The site on this target, a Rieske 2Fe-2S domain-containing protein from the Bacteroidota/Chlorobiota group, poses a mixed chemical problem. Its loops and short strands set nonpolar side chains among charged groups and exposed backbone, and a 65-residue helical minibinder has to accommodate them all. Structures and outcomes here are computed, with each change in binding taken from a model's assessment of the interface rather than from measurement.

Target sequence: MSSIPVCSEQDVRSGRGTRVRVNGEDLVLFRVDEHICAVANNCPHQHFAKLHDGLYENGIVTCPMHGWSFDVRTGAPVNAGGRLRTFPAEVRNGTVYVDPGTASSDDGR

Starting binder: MELFKKEFYELLRTSKTKEEFYERSSKWFLRLMRKYKGNPEMRKRIMEFYNKNLDKEVRKRFPNQ

Structure prediction before any mutation:
């Protein structure tokens, strides 16, 4: 198993992103119903590390740099090109685990 | 011209660098989204304007970047 414990699930607040570092990866956690989703903090097209400051409503994060919106569950764009990178995440016994290896292997996809 | 569009162009005119403008416009955009919570028509108009115009206007104003 390559998942790494990153925080308590209590640290992931509803209604906003929670920025975490996982093996040098700059990630954001979002609470979606009973799940937690992990995404890259960089907006995919412009490489601005600002999604932790984005507007988050109803599973959609909106980057403040261009107003681009993404579904945090899938990375799918809502209103513009580019796909947000996602990382496997799960909660086990109150602790959030994330697999950063998927993101570090994106150049070898 | 609508007030939010006037605000956008004023920020563009008064910013000295591309980086300053991006920082200021990001804060302006988030303020407007929060201000218009519960007003999806206004949010949509602001988002469409911002998405359409940000990079284009930055390239015009700061052409060496």
């Amino acid at each position: 198993m390559s998942s790494i414990p990153v925080c308590s699930e209590q640290d992931v607040r509803s209604g906003r992103g929670t920025r975490v570092r996982v093996n040098g990866e700059d990630l954001v956690l979002f609470r979606v119903d009973e799940h937690i989703c992990a995404v890259a903090n960089n907006c995919p097209h412009q490489h601005f590390a600002k999604l932790h400051d984005g507007l988050y409503e109803n599973g959609i994060v909106t980057c403040p740099m261009h107003g681009w919106s993404f579904d945090v569950r899938t990375g799918a764009p809502v209103n513009a090109g580019g796909r947000l990178r996602t990382f496997p995440a799960e909660v086990r016994n109150g602790t959030v685990y994330v697999d950063p290896g998927t993101a570090s292997s994106d150049d070898g996809r | 011209m609508e007030l939010f569009k006037k605000e956008f162009y004023e920020l563009l005119r008064t910013s000295k660098t591309k980086e300053e403008f991006y920082e200021r416009s990001s804060k302006w955009f988030l303020r407007l989204m929060r201000k218009y919570k519960g007003n999806p028509e206004m949010r949509k108009r602001i988002m469409e304007f911002y998405n359409k115009n940000l990079d284009k206007e930055v390239r015009k104003r700061f052409p060496n970047q």

The first trial is F29I, and predicted binding drops. On the binder's second helix, Phe29 lies against the target's Thr62, Pro64 and Gly67. Isoleucine is shorter and branched near the backbone, so it probably cannot cover that patch, though the model finds no reliable placement for this variant.

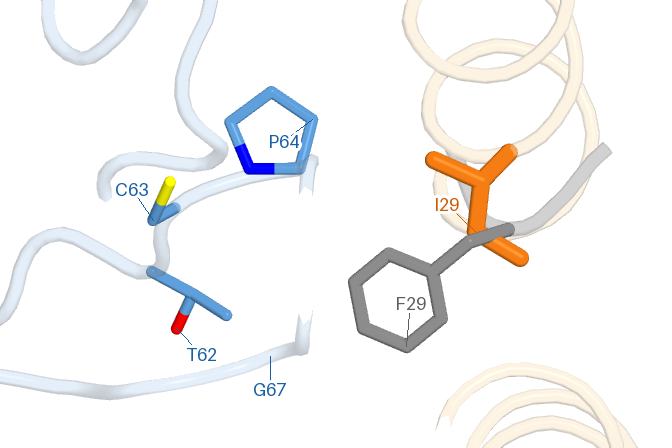
F29I near the target's Thr62, Pro64 and Gly67, with the old side chain gray, the new one orange and target residues blue. The close-ups each come from a single predicted structure, whose polar contacts are dashed; the text follows the consensus of the predictions, so the two can differ.

Next comes M33I, which leaves predicted binding about the same. One turn along that helix, isoleucine meets the target's Leu55 just as methionine does. The binder's Arg34 also settles against Leu55, while its Tyr50 slips off the target's Gly67. Either nonpolar side chain seems adequate, and Met33 stays.

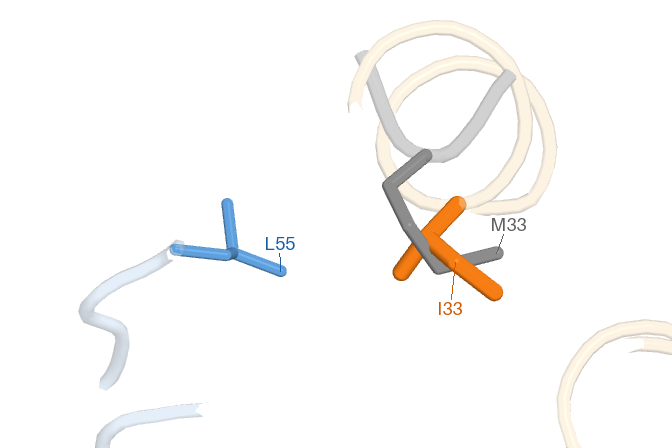
M33I beside the target's Leu55.

With S26D included, the binder is expected to fall far short of the running best. Ser26, on the second helix, rests against the target's Pro64 and hydrogen-bonds to its backbone. The variant has no dependable pose, but aspartate is larger, charged and normally unable to donate that bond, so it plausibly fits poorly here.

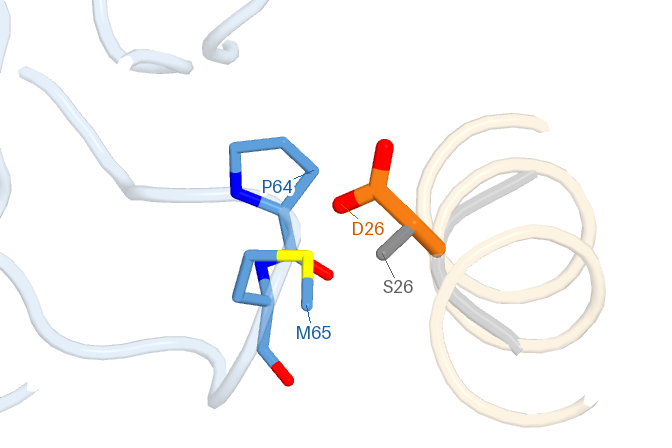
S26D, overlaid on the earlier design's pose, near the target's Pro64 and Met65.

The change R43G is predicted to destabilize binding. Arg43, on the binder's third helix, forms a salt bridge with the target's Glu57. Glycine removes the charge and may loosen the helix too; the model cannot place the variant with confidence.

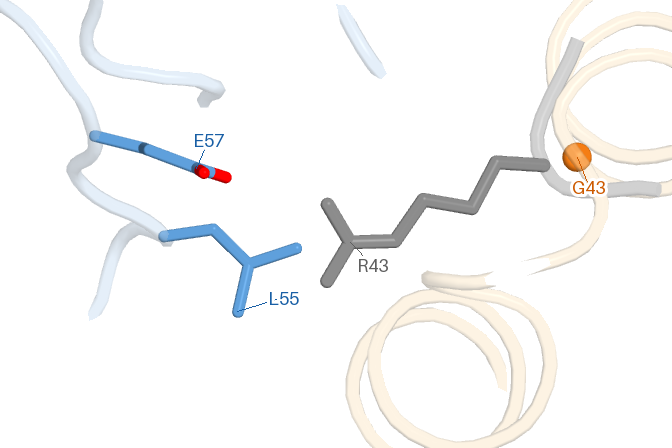
R43G near the target's Leu55 and Glu57.

Following N51Q, predicted affinity turns out higher. Asn51, on the third helix, only grazes the target around His66, Gly67 and Trp68. Glutamine hydrogen-bonds to the Gly67 backbone and nestles against Gly67 and Trp68, so one extra methylene apparently brings the amide within reach. N51Q is carried forward into the running best.

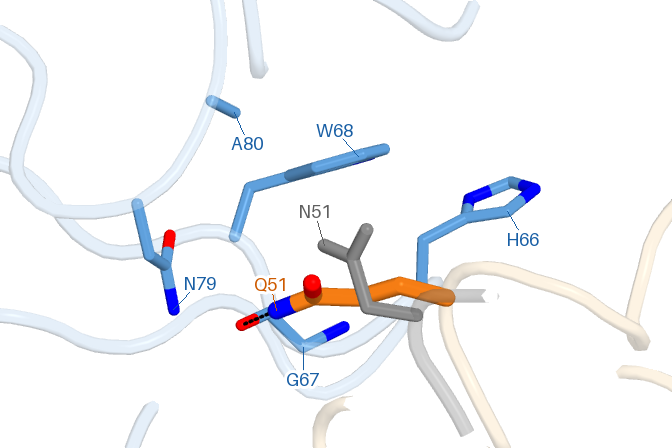
N51Q among the target's His66, Gly67, Trp68 and Asn79.

For the F29L variant, computed affinity falls relative to the running best. Leucine merely brushes Pro64 and gives up the ring's contacts with Thr62 and Gly67. The binder's Met47 moves against Gly67, but its Gln51 stops packing against Gly67 and Trp68. Nonpolar character alone seems insufficient at position 29.

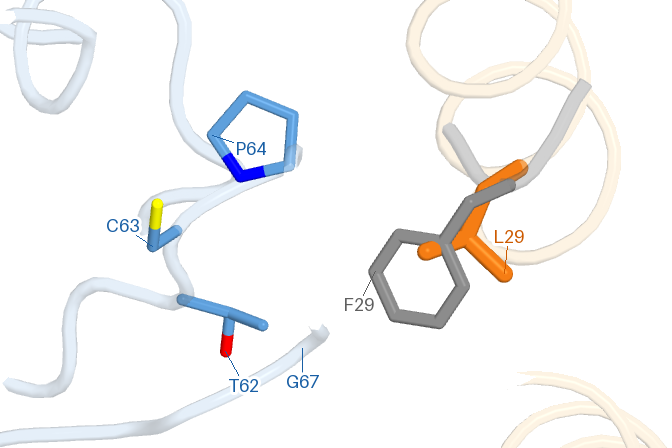
F29L near the target's Thr62, Pro64 and Gly67.

Given Y50W, predicted binding rises sharply. Tyr50, on the third helix, hydrogen-bonds to the target's Pro64 backbone and lies against His66 and Gly67. Tryptophan keeps only the His66 contact. The neighboring Gln51 no longer packs against Gly67 but gains a backbone-to-backbone hydrogen bond with His66. The larger ring may seat the helix better against this loop, although the contacts do not fully explain so large a gain. Y50W joins N51Q in the running best.

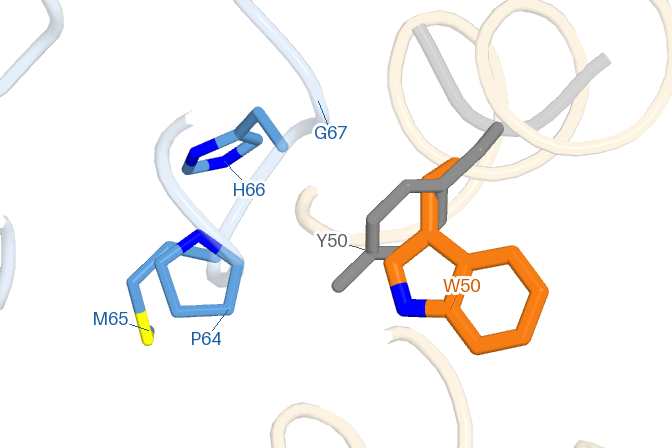
Y50W beside the target's Pro64, Met65, His66 and Gly67.

The next mutation, M47F, hurts predicted binding badly. Met47, a turn before Gln51, only skims the target, whereas phenylalanine presses against Gly67 and Asn79. Meanwhile Gln51 loses its hydrogen bonds to the His66 and Gly67 backbone and its contact with Trp68. The rigid ring probably wedges the helix away from more valuable interactions.

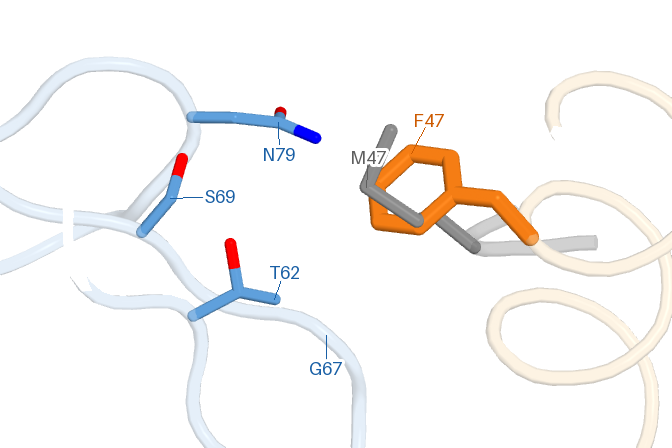
M47F near the target's Thr62, Gly67, Ser69 and Asn79.

With E23D, the binder is expected to track the running best closely. Glu23, on the second helix, forms a salt bridge with the target's Lys50, while the shorter aspartate makes no lasting contact. This pairing appears to contribute little, perhaps because water competes for both charges. Glu23 is retained.

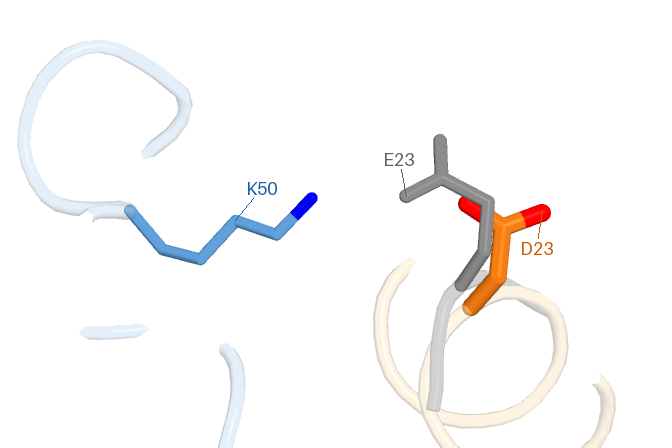
E23D near the target's Lys50.

The change R43K is computed to be strongly destabilizing for binding. Lysine keeps the salt bridge to the target's Glu57, so the contacts do not explain the loss. Arginine's longer reach and flat guanidinium group, which can donate paired hydrogen bonds, may matter beyond charge alone.

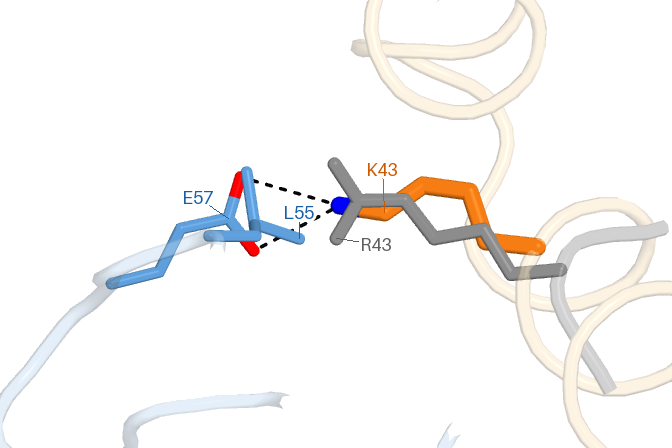
R43K beside the target's Leu55 and Glu57.

After F29L, now tried with Trp50 in place, predicted affinity comes out lower. Leucine holds on to Pro64 but misses Thr62 and Gly67, and the binder's Gln51 loses its backbone bond to His66. The ring at position 29 may help position the neighboring helix as well as cover its own patch.

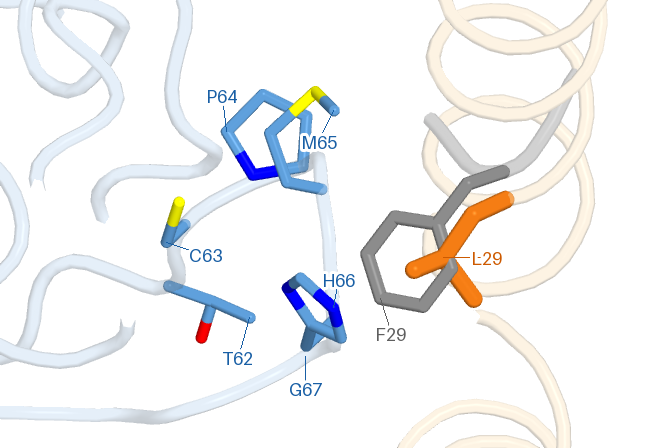
F29L in the Trp50 background, near the target's Thr62, Pro64, His66 and Gly67.

For R43Q, modelled affinity falls far below that of the running best. Glutamine can donate hydrogen bonds, but it is neutral and shorter than arginine. The Glu57 salt bridge disappears, and no stable contact replaces it.

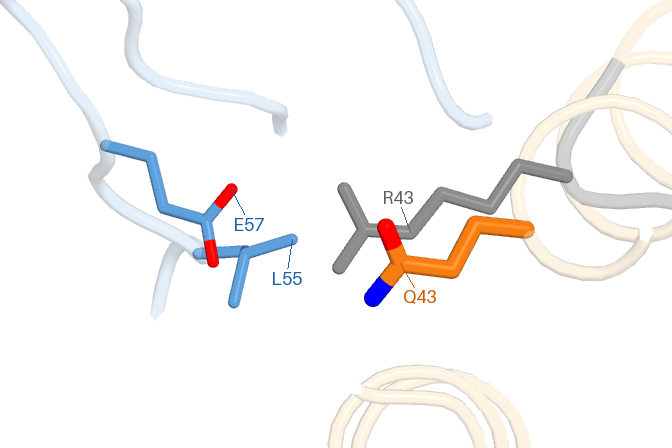
R43Q near the target's Leu55 and Glu57.

Given S26W, predicted binding drops steeply. In the running best, Ser26 sits against the target's Pro64, now without the hydrogen bond. The tryptophan variant yields no trustworthy pose, so crowding by the indole is a plausible cause but remains an inference.

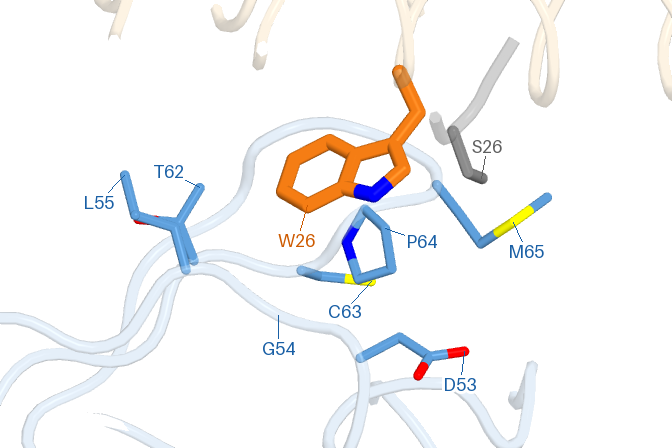
S26W near the target's Leu55, Thr62, Pro64 and Met65.

Turning to F29M, the model predicts harm to binding. Like leucine, methionine keeps Pro64 but loses Thr62 and Gly67, and the bond between the Gln51 and His66 backbones goes again. A flexible chain seems no substitute for a broad, flat ring.

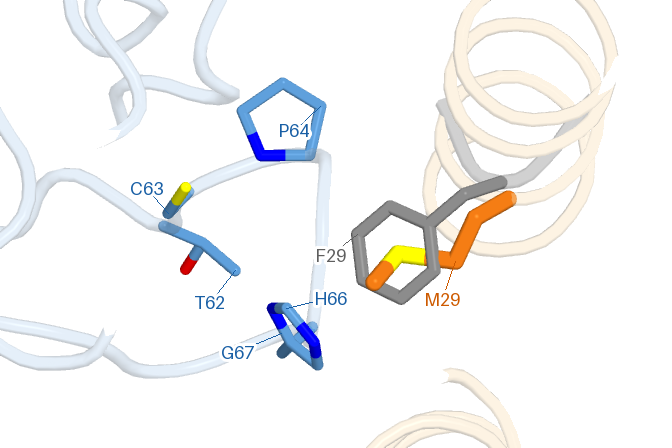
F29M near the target's Thr62, Pro64, His66 and Gly67.

Carrying R43N, the binder is expected to trail the running best by a wide margin. Asparagine, short and uncharged, loses the Glu57 salt bridge and finds no steady partner. Together with the other replacements here, this suggests that both charge and geometry count.

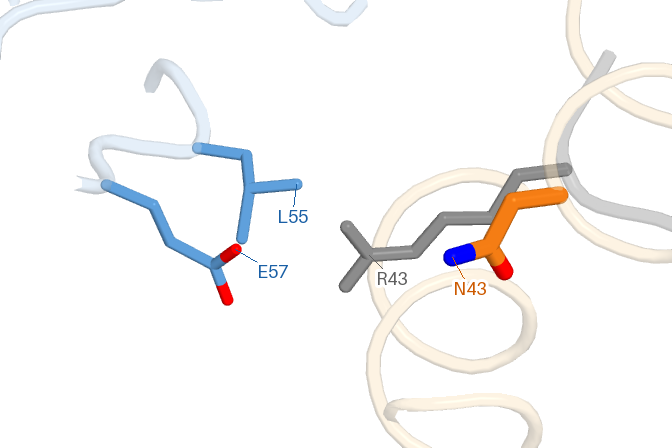
R43N near the target's Leu55 and Glu57.

The mutation S26F proves strongly destabilizing in the prediction. Phenylalanine keeps serine's contact with Pro64 and adds the target's Met65, while the binder's Glu23 loses its salt bridge to Lys50. Since E23D sheds that bridge at little predicted cost, its loss is more likely a sign of a displaced helix than the cause. Every replacement tried at position 26 is larger than serine, which points to limited room.

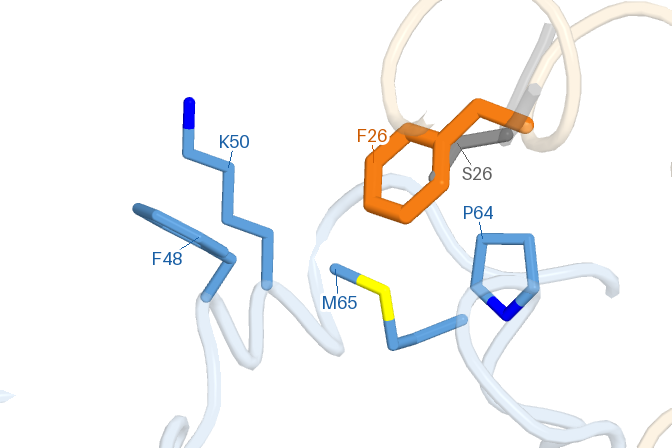
S26F near the target's Phe48, Lys50, Pro64 and Met65.

The best design overall carries N51Q and Y50W. It is predicted to bind far better than the starting binder, with a confidently modelled interface.

Final binder: MELFKKEFYELLRTSKTKEEFYERSSKWFLRLMRKYKGNPEMRKRIMEFWQKNLDKEVRKRFPNQ

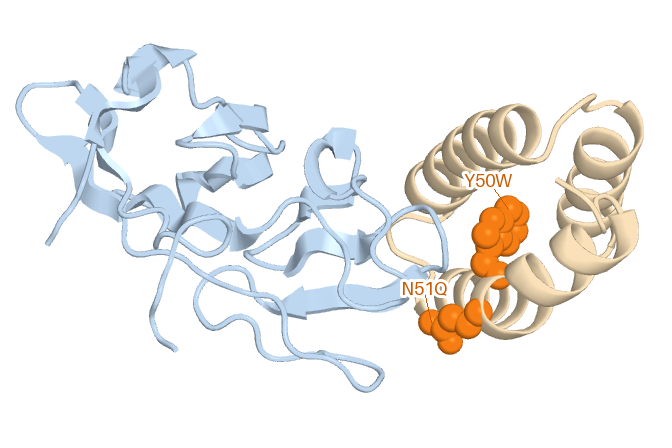
The final complex, with the target pale blue, the binder pale orange and the side chains changed by N51Q and Y50W as orange spheres.

The predictions favor a binder that fits closely around the target's stretch from Pro64 to Trp68. On the second helix, they call for a small serine at position 26 against Pro64 and a phenylalanine at 29 spanning Thr62, Pro64 and Gly67. On the third, they favor tryptophan at 50 against His66, glutamine at 51 reaching the Gly67 backbone and Trp68, and specifically arginine at 43 for Glu57.

Supporting contacts, left unvaried, come from the binder's Tyr22 on Phe48 and Met65, Leu30 on Leu55 and Pro64, Leu54 on His66, and Asp55 hydrogen-bonding to Gln46 and His66. Position 33 accepts methionine or isoleucine, and position 23 either acidic residue. The predictions argue against bulk or negative charge at 26, aliphatic substitutes at 29, replacing Arg43 even with lysine, and a phenylalanine at 47, whose new contacts come at the expense of those made by Gln51.